# Fitting an antibody to a HicA family toxin

This site on a type II toxin-antitoxin HicA family toxin mixes greasy leucine and valine side chains with arginine, lysine and aspartate. A binder has to cover the nonpolar surface without stranding the charged groups beside it.

Target sequence: MRYYLSTGKQDKNITAMRNNPRDWRIEQLESVAAHAGLKVRKNGGSLVVIQRDGCPLEVCVPARKPIKAVYVLQLLALIDWSPD

Starting antibody Fv: VH: QVQLTESGPGLVAPSQSLSITCTVSGFGLNLYFMHWVRQPPGKGLEWLVVIITITYIYYNSALKSRLSISKDNSKSQVFLKMNSLQTDDTAMYYCARDFTPYYWGQGTTLTVSS VL: DIELTQSPATLSVTPGDSVSLSCRASQSIDDDLHWYQQKSHESPRLLIKYASELGSGIPSRFSGSGSGTDFTLSINSVETEDFGMYFCQQTDELTHTFGGGTKLEIK

The predicted pose of the binder on its target:
Amino acid sequence: MRYYLSTGKQDKNITAMRNNPRDWRIEQLESVAAHAGLKVRKNGGSLVVIQRDGCPLEVCVPARKPIKAVYVLQLLALIDWSPD
Amino acid sequence: QVQLTESGPGLVAPSQSLSITCTVSGFGLNLYFMHWVRQPPGKGLEWLVVIITITYIYYNSALKSRLSISKDNSKSQVFLKMNSLQTDDTAMYYCARDFTPYYWGQGTTLTVSS
Amino acid sequence: DIELTQSPATLSVTPGDSVSLSCRASQSIDDDLHWYQQKSHESPRLLIKYASELGSGIPSRFSGSGSGTDFTLSINSVETEDFGMYFCQQTDELTHTFGGGTKLEIK
């Protein structure tokens, strides 16, 4: 059944990132972050900063190809974080 | 104030298992990556393992068969187990907090000797 | 596995000298290279992150440069508290590695 896979593209990307954090592009990280309600800002072109309200940490991703696995895993940690 | 404190048995006989605990304060374990690193006396640093979540664990490939790691977020503790100890496992064992870069614990000494 | 080769193994200097320590990676690691100082009986202390970014509270006589495979830690006018071990670390992969270290000692 294919139709439910097409209704949550960013949810599919999050699942795929959890299975393999390699070979993602900065645009995909930005889209996943926005979908998860995270704040995304760009600092002068080469660095993308991803923040979650109330979280003491932010993810600072160099906007170069390919995106290293550590930044994908940091993004997933930010998505999964809860404030208690 | 961020603190990481390692605790372990100090002295163990060869062929036994190591169990050491990293107790943390001043931050929660649910966000950070936690590492173990060891340093034999007078030698360099050897990275052992990272736990990111209970499902994302990466081991030093040379030691993978002897290592296991776990954590308990509610107790603010990270646990390292190493089996089949030999005398060359004698070292200072550090835990480290990572999101970039490491914040190091004080270390705990393990001596493997009969 | 990414290997880091530090050179020299030992560097003997007089306080006030300026020195450079080398770390070479077996493959490109971009700027994912960090430097630590370790004094006797202490845990490592961060000096430089991401090849060139000075750590919090680190004196400006320390600086780092390089990218890709060749990296340098520079100490301008060595002070007596600077003697000890220096390690580089790569974080390009999730499986981290350290260089073998450079001992900075008094001549």

All structures and effects on binding here are a model's presumably reasonable guesses, not measurements. H: and L: mark the antibody's heavy and light chains, each numbered sequentially; unprefixed residues belong to the target. Each mutant is compared with the parent sequence, the best design up to that point.

## H:Tyr32→Ala, H:Phe33→Leu, L:Asp31→Glu

The predicted verdict on these replacements is a large loss. In the parent, H:Tyr32 rests on Leu57, H:Phe33 covers Leu73 and Gln74, and L:Asp31 grazes Arg64. The mutant has no reliable pose, so any cost of removing two rings is an inference.

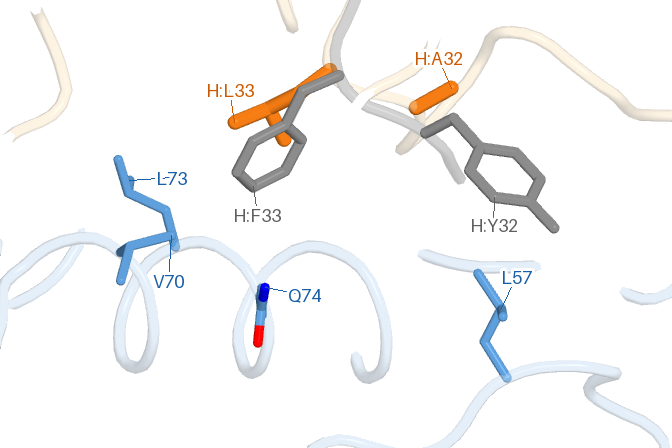
H:Phe33→Leu and H:Tyr32→Ala on the earlier pose near Leu57, Val70, Leu73 and Gln74, with old side chains gray, new ones orange and target residues blue. Here and below, any dashes link polar atoms that lie close in one sampled model; a bond that most other predictions lack is treated as absent in the text.

## H:Phe33→Ile, H:Phe99→Tyr, L:Ile29→Trp

Compared with the parent, this mutant shows a large loss of predicted affinity. H:Phe33 again loses its ring, H:Phe99 acquires a hydroxyl where it meets Leu57, Val59 and Gln74, and L:Ile29, at the edge of Lys68, grows much bulkier. The model cannot place the mutant confidently, leaving the cause open.

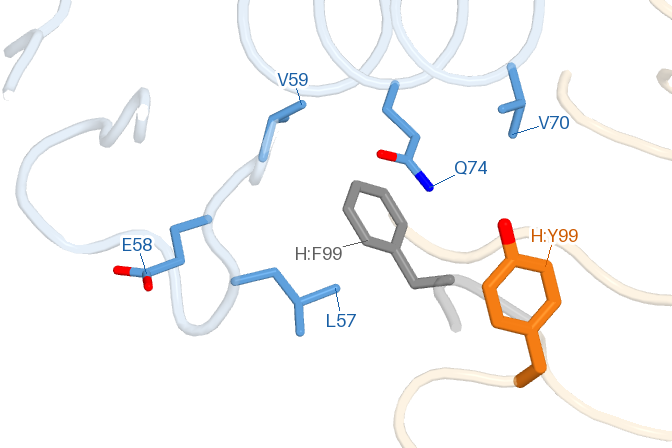
H:Phe99→Tyr on the earlier pose, with Leu57, Glu58, Val59, Val70 and Gln74.

## H:Thr55→Arg, H:Pro101→Met, L:Asp92→Tyr

This combination is computed to stabilize binding and becomes the parent sequence. H:Thr55 had no steady contact, whereas arginine forms a salt bridge with Asp80 and lies against Arg18, despite their like charges. L:Tyr92 trades aspartate's salt bridge with Lys68 for packing and a hydrogen bond to Arg22. H:101 makes no steady contact in either form.

The pose also shifts: H:Phe33 gains Val70, H:Tyr56 gains Leu76, and H:Leu31 leaves Cys55 and Pro56. No single replacement can take the credit.

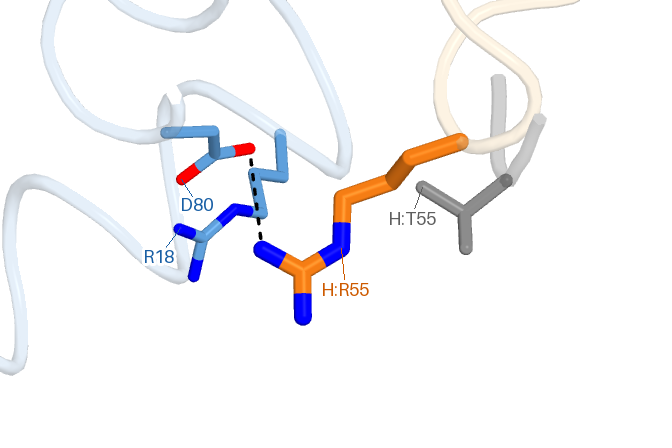
H:Thr55→Arg with Arg18 and Asp80, the old binder laid onto the new pose.

## H:Tyr32→Phe, H:Phe99→Ile, L:Asp30→Glu

These replacements are expected to lower affinity sharply. H:Phe32 keeps Leu57, and H:Ile99 keeps Val70, which H:99 faces in the shifted pose. L:Asp30 only brushed Lys68, but the longer glutamate approaches Asp23. Repulsion may contribute, though the contacts hardly explain so large a loss.

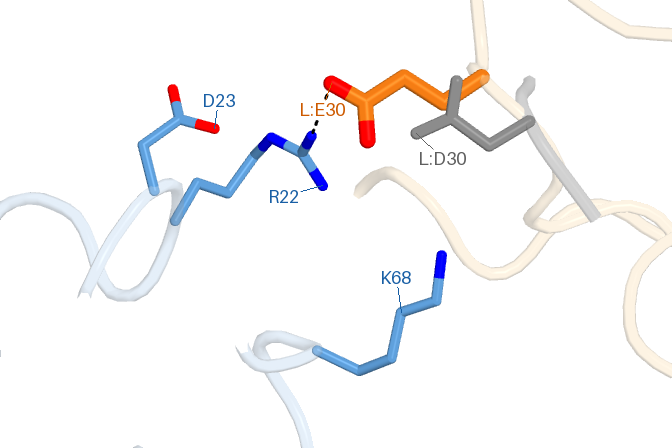
L:Asp30→Glu with Arg22, Asp23 and Lys68.

## H:Tyr56→Lys, L:Asp30→Pro, L:Tyr92→Lys

This mutant is dropped, as it is predicted to bind far worse. H:Tyr56 hydrogen-bonded to Arg18 and Asp80 and covered Leu76 and Ala77; lysine retains only Arg18, through packing and a backbone hydrogen bond. L:Lys92 loses tyrosine's hydrogen bond and sets a positive charge beside Arg22, while L:Pro30 gives up a marginal touch on Lys68. Both lysines plausibly suffer from their arginine neighbors.

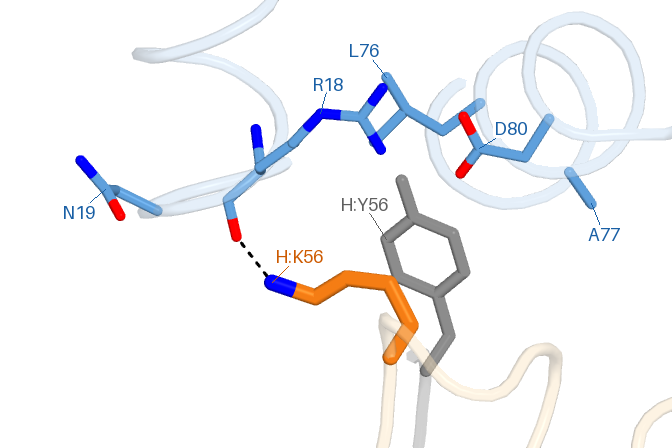
H:Tyr56→Lys with Arg18, Asn19, Leu76, Ala77 and Asp80.

## H:Phe33→Tyr, H:Thr53→Ile, L:Leu94→His

These changes leave the modelled hold on the target much looser. H:Tyr33 gains a hydrogen bond to the Val70 backbone but loses Leu73. H:Ile53 presses on Ala77 and Asp80, where threonine just reached Ala77, and L:His94 keeps leucine's contact with Pro21. Uncovering Leu73 or crowding a carboxylate with hydrocarbon could outweigh the new bond.

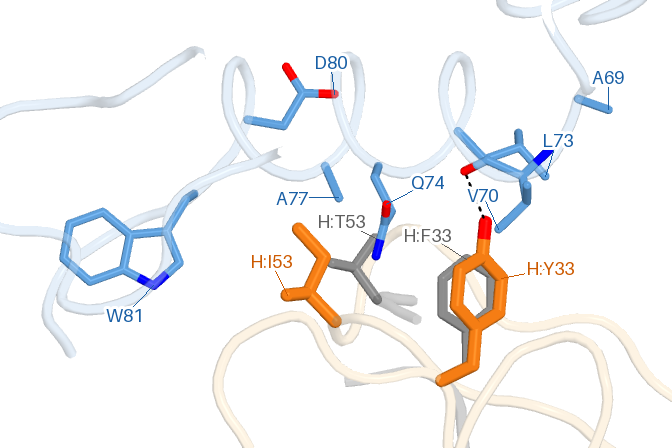
H:Phe33→Tyr and H:Thr53→Ile with Val70, Leu73, Gln74, Ala77, Asp80 and neighbors.

## H:Leu31→Val, H:Tyr56→Lys, H:Phe99→Leu

For this trio, the computed verdict is a large loss. The parent's H:Leu31 sits against Ala77, Leu78 and Trp81, H:Tyr56 spans Arg18 to Asp80, and H:Phe99 covers Val70. All three replacements remove nonpolar bulk, a plausible cost, but no dependable pose emerges to check it.

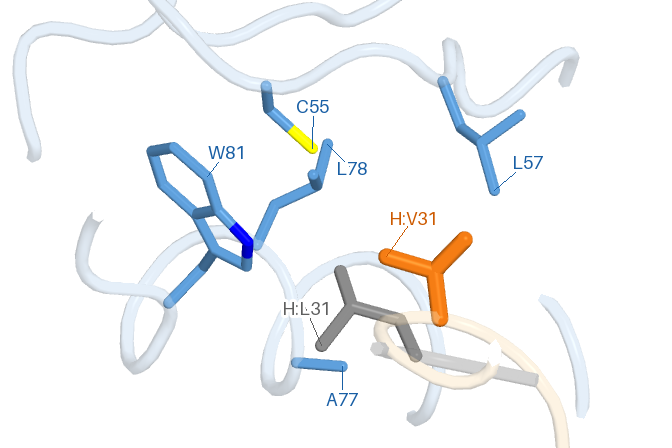
H:Leu31→Val with Cys55, Leu57, Ala77, Leu78 and Trp81.

## H:Phe33→Leu, H:Phe99→Ile, L:Tyr50→Val

Against the parent, this mutant loses a great deal of predicted affinity. H:Leu33 keeps Gln74 but releases Val70 and Leu73, and L:Val50 loses tyrosine's contact with Lys68. H:Ile99 holds Val70 and adds Tyr71, while H:Ile52 picks up Leu73. These additions apparently cannot make up for three missing rings.

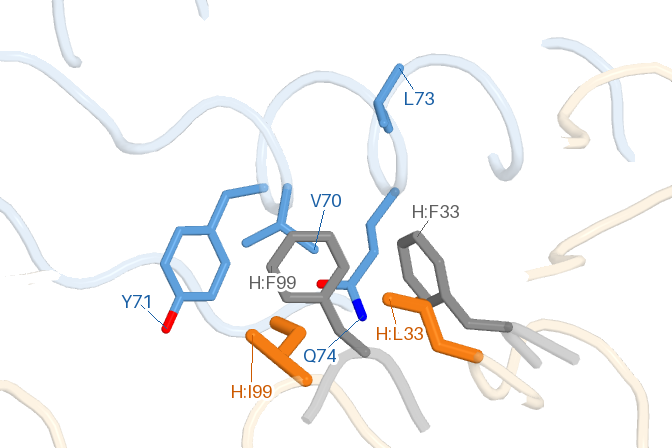
H:Phe33→Leu and H:Phe99→Ile with Val70, Tyr71, Leu73 and Gln74.

## H:Ile52→Val, H:Thr53→Ser, H:Phe99→Trp

The model finds this set stabilizing for binding, and all three replacements carry forward. H:Trp99 covers both Val70 and Leu73, where phenylalanine reached only Val70. H:Val52 settles against Ala77, which isoleucine merely skimmed, and H:Ser53 stays as marginal there as threonine. The broad indole suits a nonpolar helix face, although its contribution is not isolated.

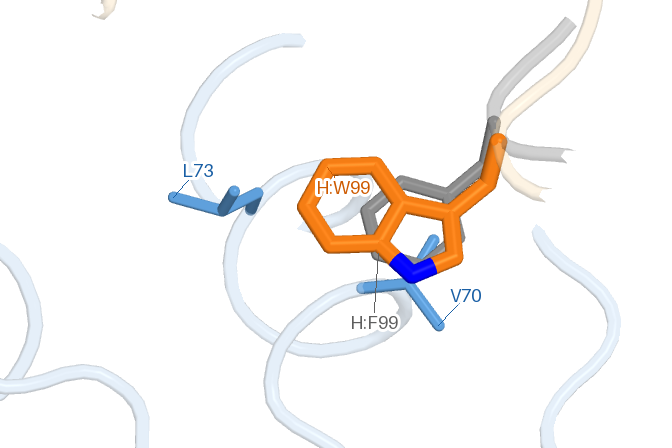
H:Phe99→Trp with Val70 and Leu73.

## H:Phe33→Met, L:Asp31→Gly, L:Tyr92→Asp

These replacements are expected to reduce affinity greatly. They remove the ring over Val70, Leu73 and Gln74, the salt bridge that L:Asp31 now makes with Lys68, and the tyrosine lying on Arg22. With no trustworthy pose, their effects cannot be separated.

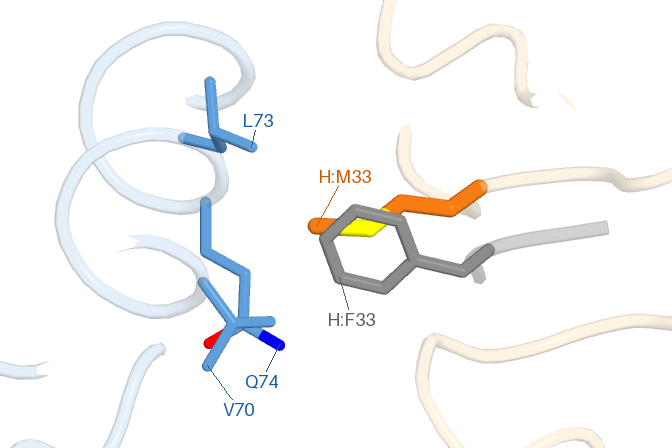
H:Phe33→Met with Val70, Leu73 and Gln74.

## H:Leu31→Gln, H:Tyr32→Phe, L:Tyr92→Phe

Predicted to bind far worse, this mutant is set aside. Polar H:Gln31 abandons Ala77, Leu78 and Trp81 for Pro56 and Leu57. H:Phe32 retains Leu57, and L:Phe92 stays on Arg22 without the earlier hydrogen bond. Asp80 also swaps its hydrogen bond from H:Tyr56 to H:Ser53. Leaving the nonpolar patch is one likely cost.

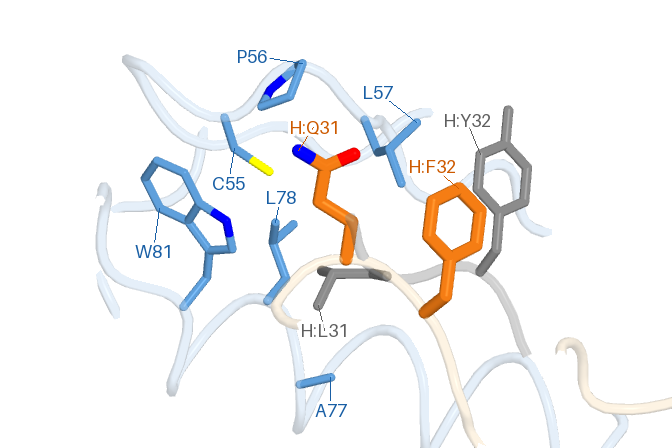
H:Leu31→Gln and H:Tyr32→Phe with Pro56, Leu57, Ala77, Leu78, Trp81 and Cys55.

## H:Leu31→Phe, L:Asp30→Glu, L:Leu94→Pro

These changes loosen the predicted grip, and the parent stays. H:Phe31 keeps Leu78 and Trp81, adds Leu57 and Val59, and loses Ala77. L:Glu30 exchanges a salt bridge with Arg22 for one with Lys68, again approaching Asp23. L:Pro94 still meets Pro21. Repulsion from Asp23, or the hydrogen bond lost between H:Tyr56 and Arg18, may offset the extra packing.

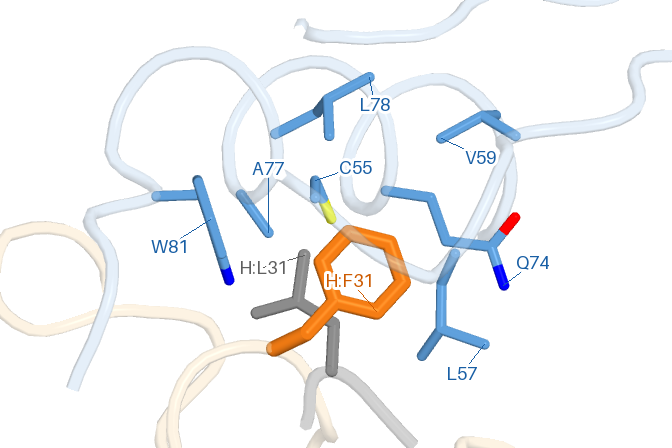
H:Leu31→Phe with Leu57, Val59, Ala77, Leu78, Trp81 and neighbors.

## H:Arg55→Ser, L:Asp30→Phe, L:Asp32→Lys

The modelled verdict here is a large loss. Each original residue makes a salt bridge: H:Arg55 with Asp80, L:Asp30 with Arg22, and L:Asp32 with Lys68. The replacements can make none of these, and L:Lys32 would face a like charge. That is a reasonable explanation, although the mutant's pose is unresolved.

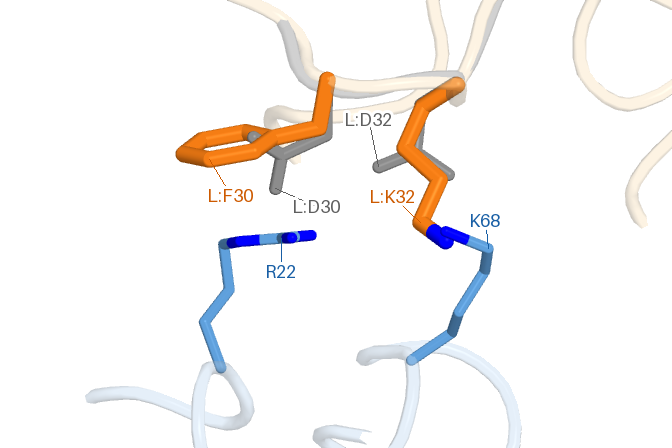
L:Asp32→Lys and L:Asp30→Phe on the earlier pose, with Arg22 and Lys68.

## H:Tyr56→Leu, L:Leu94→Thr, L:His96→Leu

Relative to the parent, this mutant gains predicted affinity, and it takes over that role. H:Leu56 gives up hydrogen bonds to Arg18 and Asp80 and lies against Arg18 and Leu76. L:Thr94 keeps Pro21, and L:96 has no steady contact before or after.

Nearby, H:Val52 gains Leu73, H:Ser53 gains Ala77 and H:Leu31 gains Leu57, while H:Phe33 loses Val70 and H:Arg55 loses its salt bridge. Better nonpolar fit may compensate for the lost polar bonds.

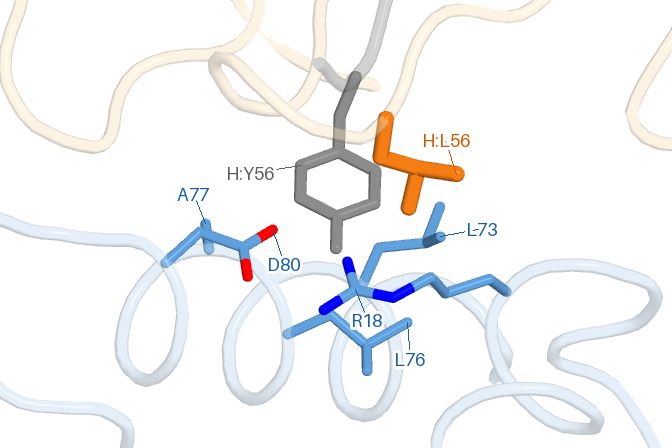
H:Tyr56→Leu with Arg18, Leu73, Leu76, Ala77 and Asp80.

## H:Leu31→Tyr, H:Arg55→Phe, H:Tyr58→Pro

This combination is computed to destabilize binding severely. H:Tyr31 adds Cys55 and Pro56 to leucine's Leu57 and Trp81, and H:Phe55 lies on Arg18 and Asp80 without arginine's charge. H:Pro58 loses both tyrosine's hydrogen bond to the Arg18 backbone and its packing on Leu73. H:Ser53 and H:Leu56 also lose contacts, suggesting a disturbed CDR-H2 loop.

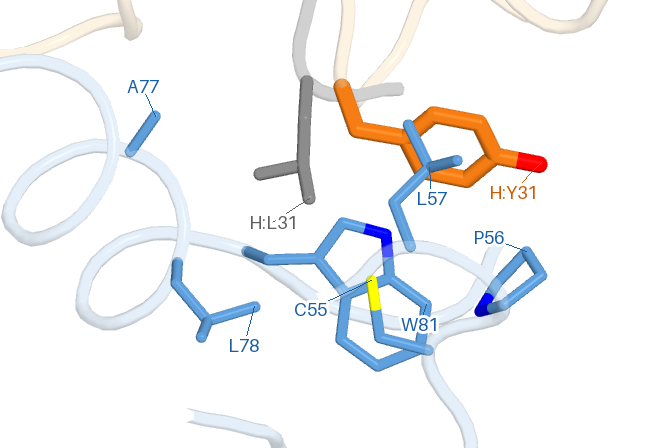
H:Leu31→Tyr with Cys55, Pro56, Leu57, Trp81 and neighbors.

## H:Ile54→Arg, L:Tyr50→Ser, L:Tyr92→Gln

These replacements are expected to leave affinity about the same and are not kept. H:Arg54 hydrogen-bonds to the backbone of Asp80, which isoleucine scarcely reached. L:Ser50 loses Lys68, and L:Gln92 stays against Arg22 without the hydrogen bond. Either both tyrosines are dispensable or the new bond offsets their loss.

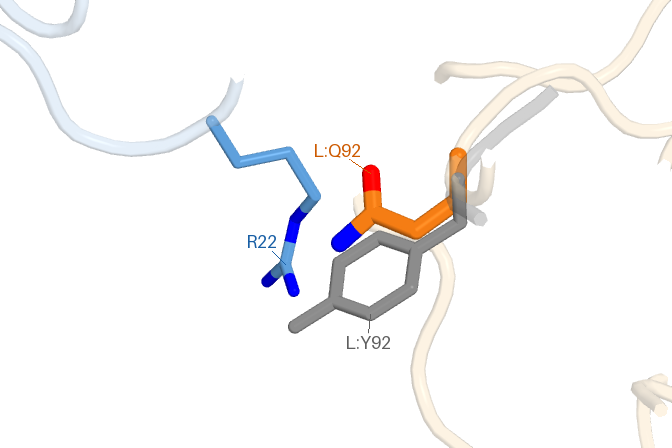
L:Tyr92→Gln with Arg22.

## H:Val52→Met, H:Ser53→Arg, H:Tyr58→Asp

This mutant is predicted to bind far worse and is discarded. H:Met52 moves from Leu73 to Ala77. H:Arg53 loses serine's close packing and hydrogen bond to Asp80, making only glancing contacts. H:Asp58 reaches neither Arg18 nor Leu73, and H:Leu56 loses Arg18 and Leu76. Larger side chains at H:52 and H:53 may prop the loop away, though losing H:Tyr58 could suffice.

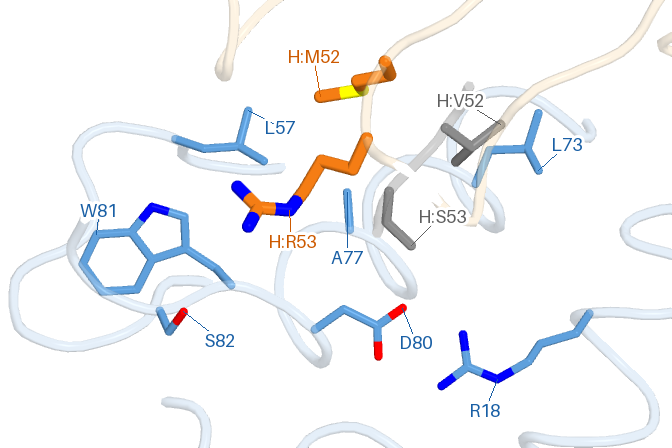
H:Ser53→Arg and H:Val52→Met with Arg18, Leu73, Ala77, Asp80 and neighbors.

## H:Leu31→Phe, L:Tyr50→Gln, L:Thr94→Trp

These changes leave the computed hold looser than the parent's. H:Phe31 adds Ala77 and Leu78 to Leu57 and Trp81. L:Gln50 only grazes Lys68, on which tyrosine rested, and L:Trp94 leaves Pro21 for Leu73. The contacts give no clear reason for the loss.

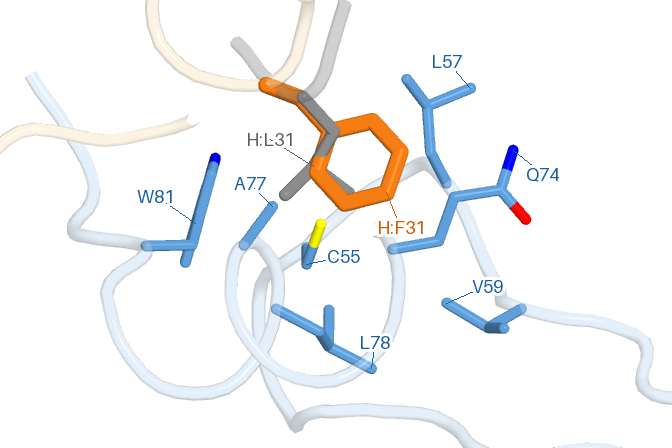
H:Leu31→Phe with Leu57, Ala77, Leu78, Trp81 and neighbors.

## What this target wants from a binder

The best design overall is the mutant that introduced H:Tyr56→Leu, L:Leu94→Thr and L:His96→Leu. It also carries H:Ile52→Val, H:Thr53→Ser, H:Thr55→Arg, H:Phe99→Trp, H:Pro101→Met and L:Asp92→Tyr. Its interface is confidently modelled, and it is predicted to bind far better than the start.

Final sequence: VH: QVQLTESGPGLVAPSQSLSITCTVSGFGLNLYFMHWVRQPPGKGLEWLVVIVSIRLIYYNSALKSRLSISKDNSKSQVFLKMNSLQTDDTAMYYCARDWTMYYWGQGTTLTVSS VL: DIELTQSPATLSVTPGDSVSLSCRASQSIDDDLHWYQQKSHESPRLLIKYASELGSGIPSRFSGSGSGTDFTLSINSVETEDFGMYFCQQTYETTLTFGGGTKLEIK

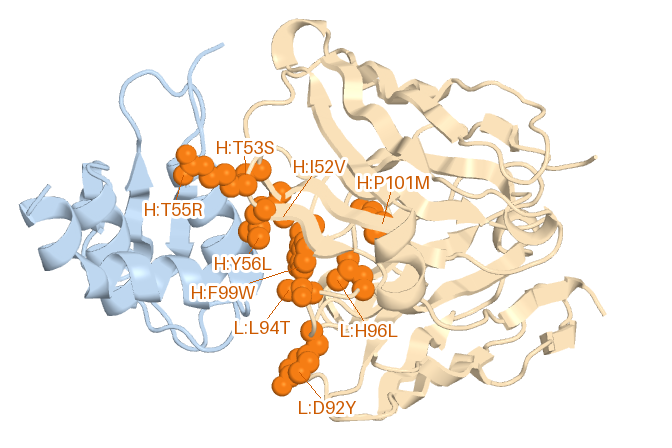
The final complex, with the target pale blue, the binder pale orange and side chains that differ from the start as orange spheres.

The predictions favor nonpolar cover for the helix running from Val70 to Asp80. H:Phe33, H:Val52, H:Tyr58 and H:Trp99 converge on Leu73, H:Leu56 covers Leu76, and H:Leu31 and H:Tyr32 extend the interface to Leu57. Around this core, they favor a small hydrogen-bonding H:Ser53 and a long H:Arg55 at Asp80, aspartates at L:31 and L:32 for Lys68, a neutral polar L:Tyr92 on Arg22, and a compact L:Thr94 on Pro21.

They disfavor replacing H:Leu31, H:Phe33 or H:Tyr58, aliphatic residues or tyrosine at H:99, bulk at H:53, lysine facing Arg18, Arg22 or Lys68, and glutamate at L:30 near Asp23. Because every mutant combines replacements, these preferences are inferences about each position.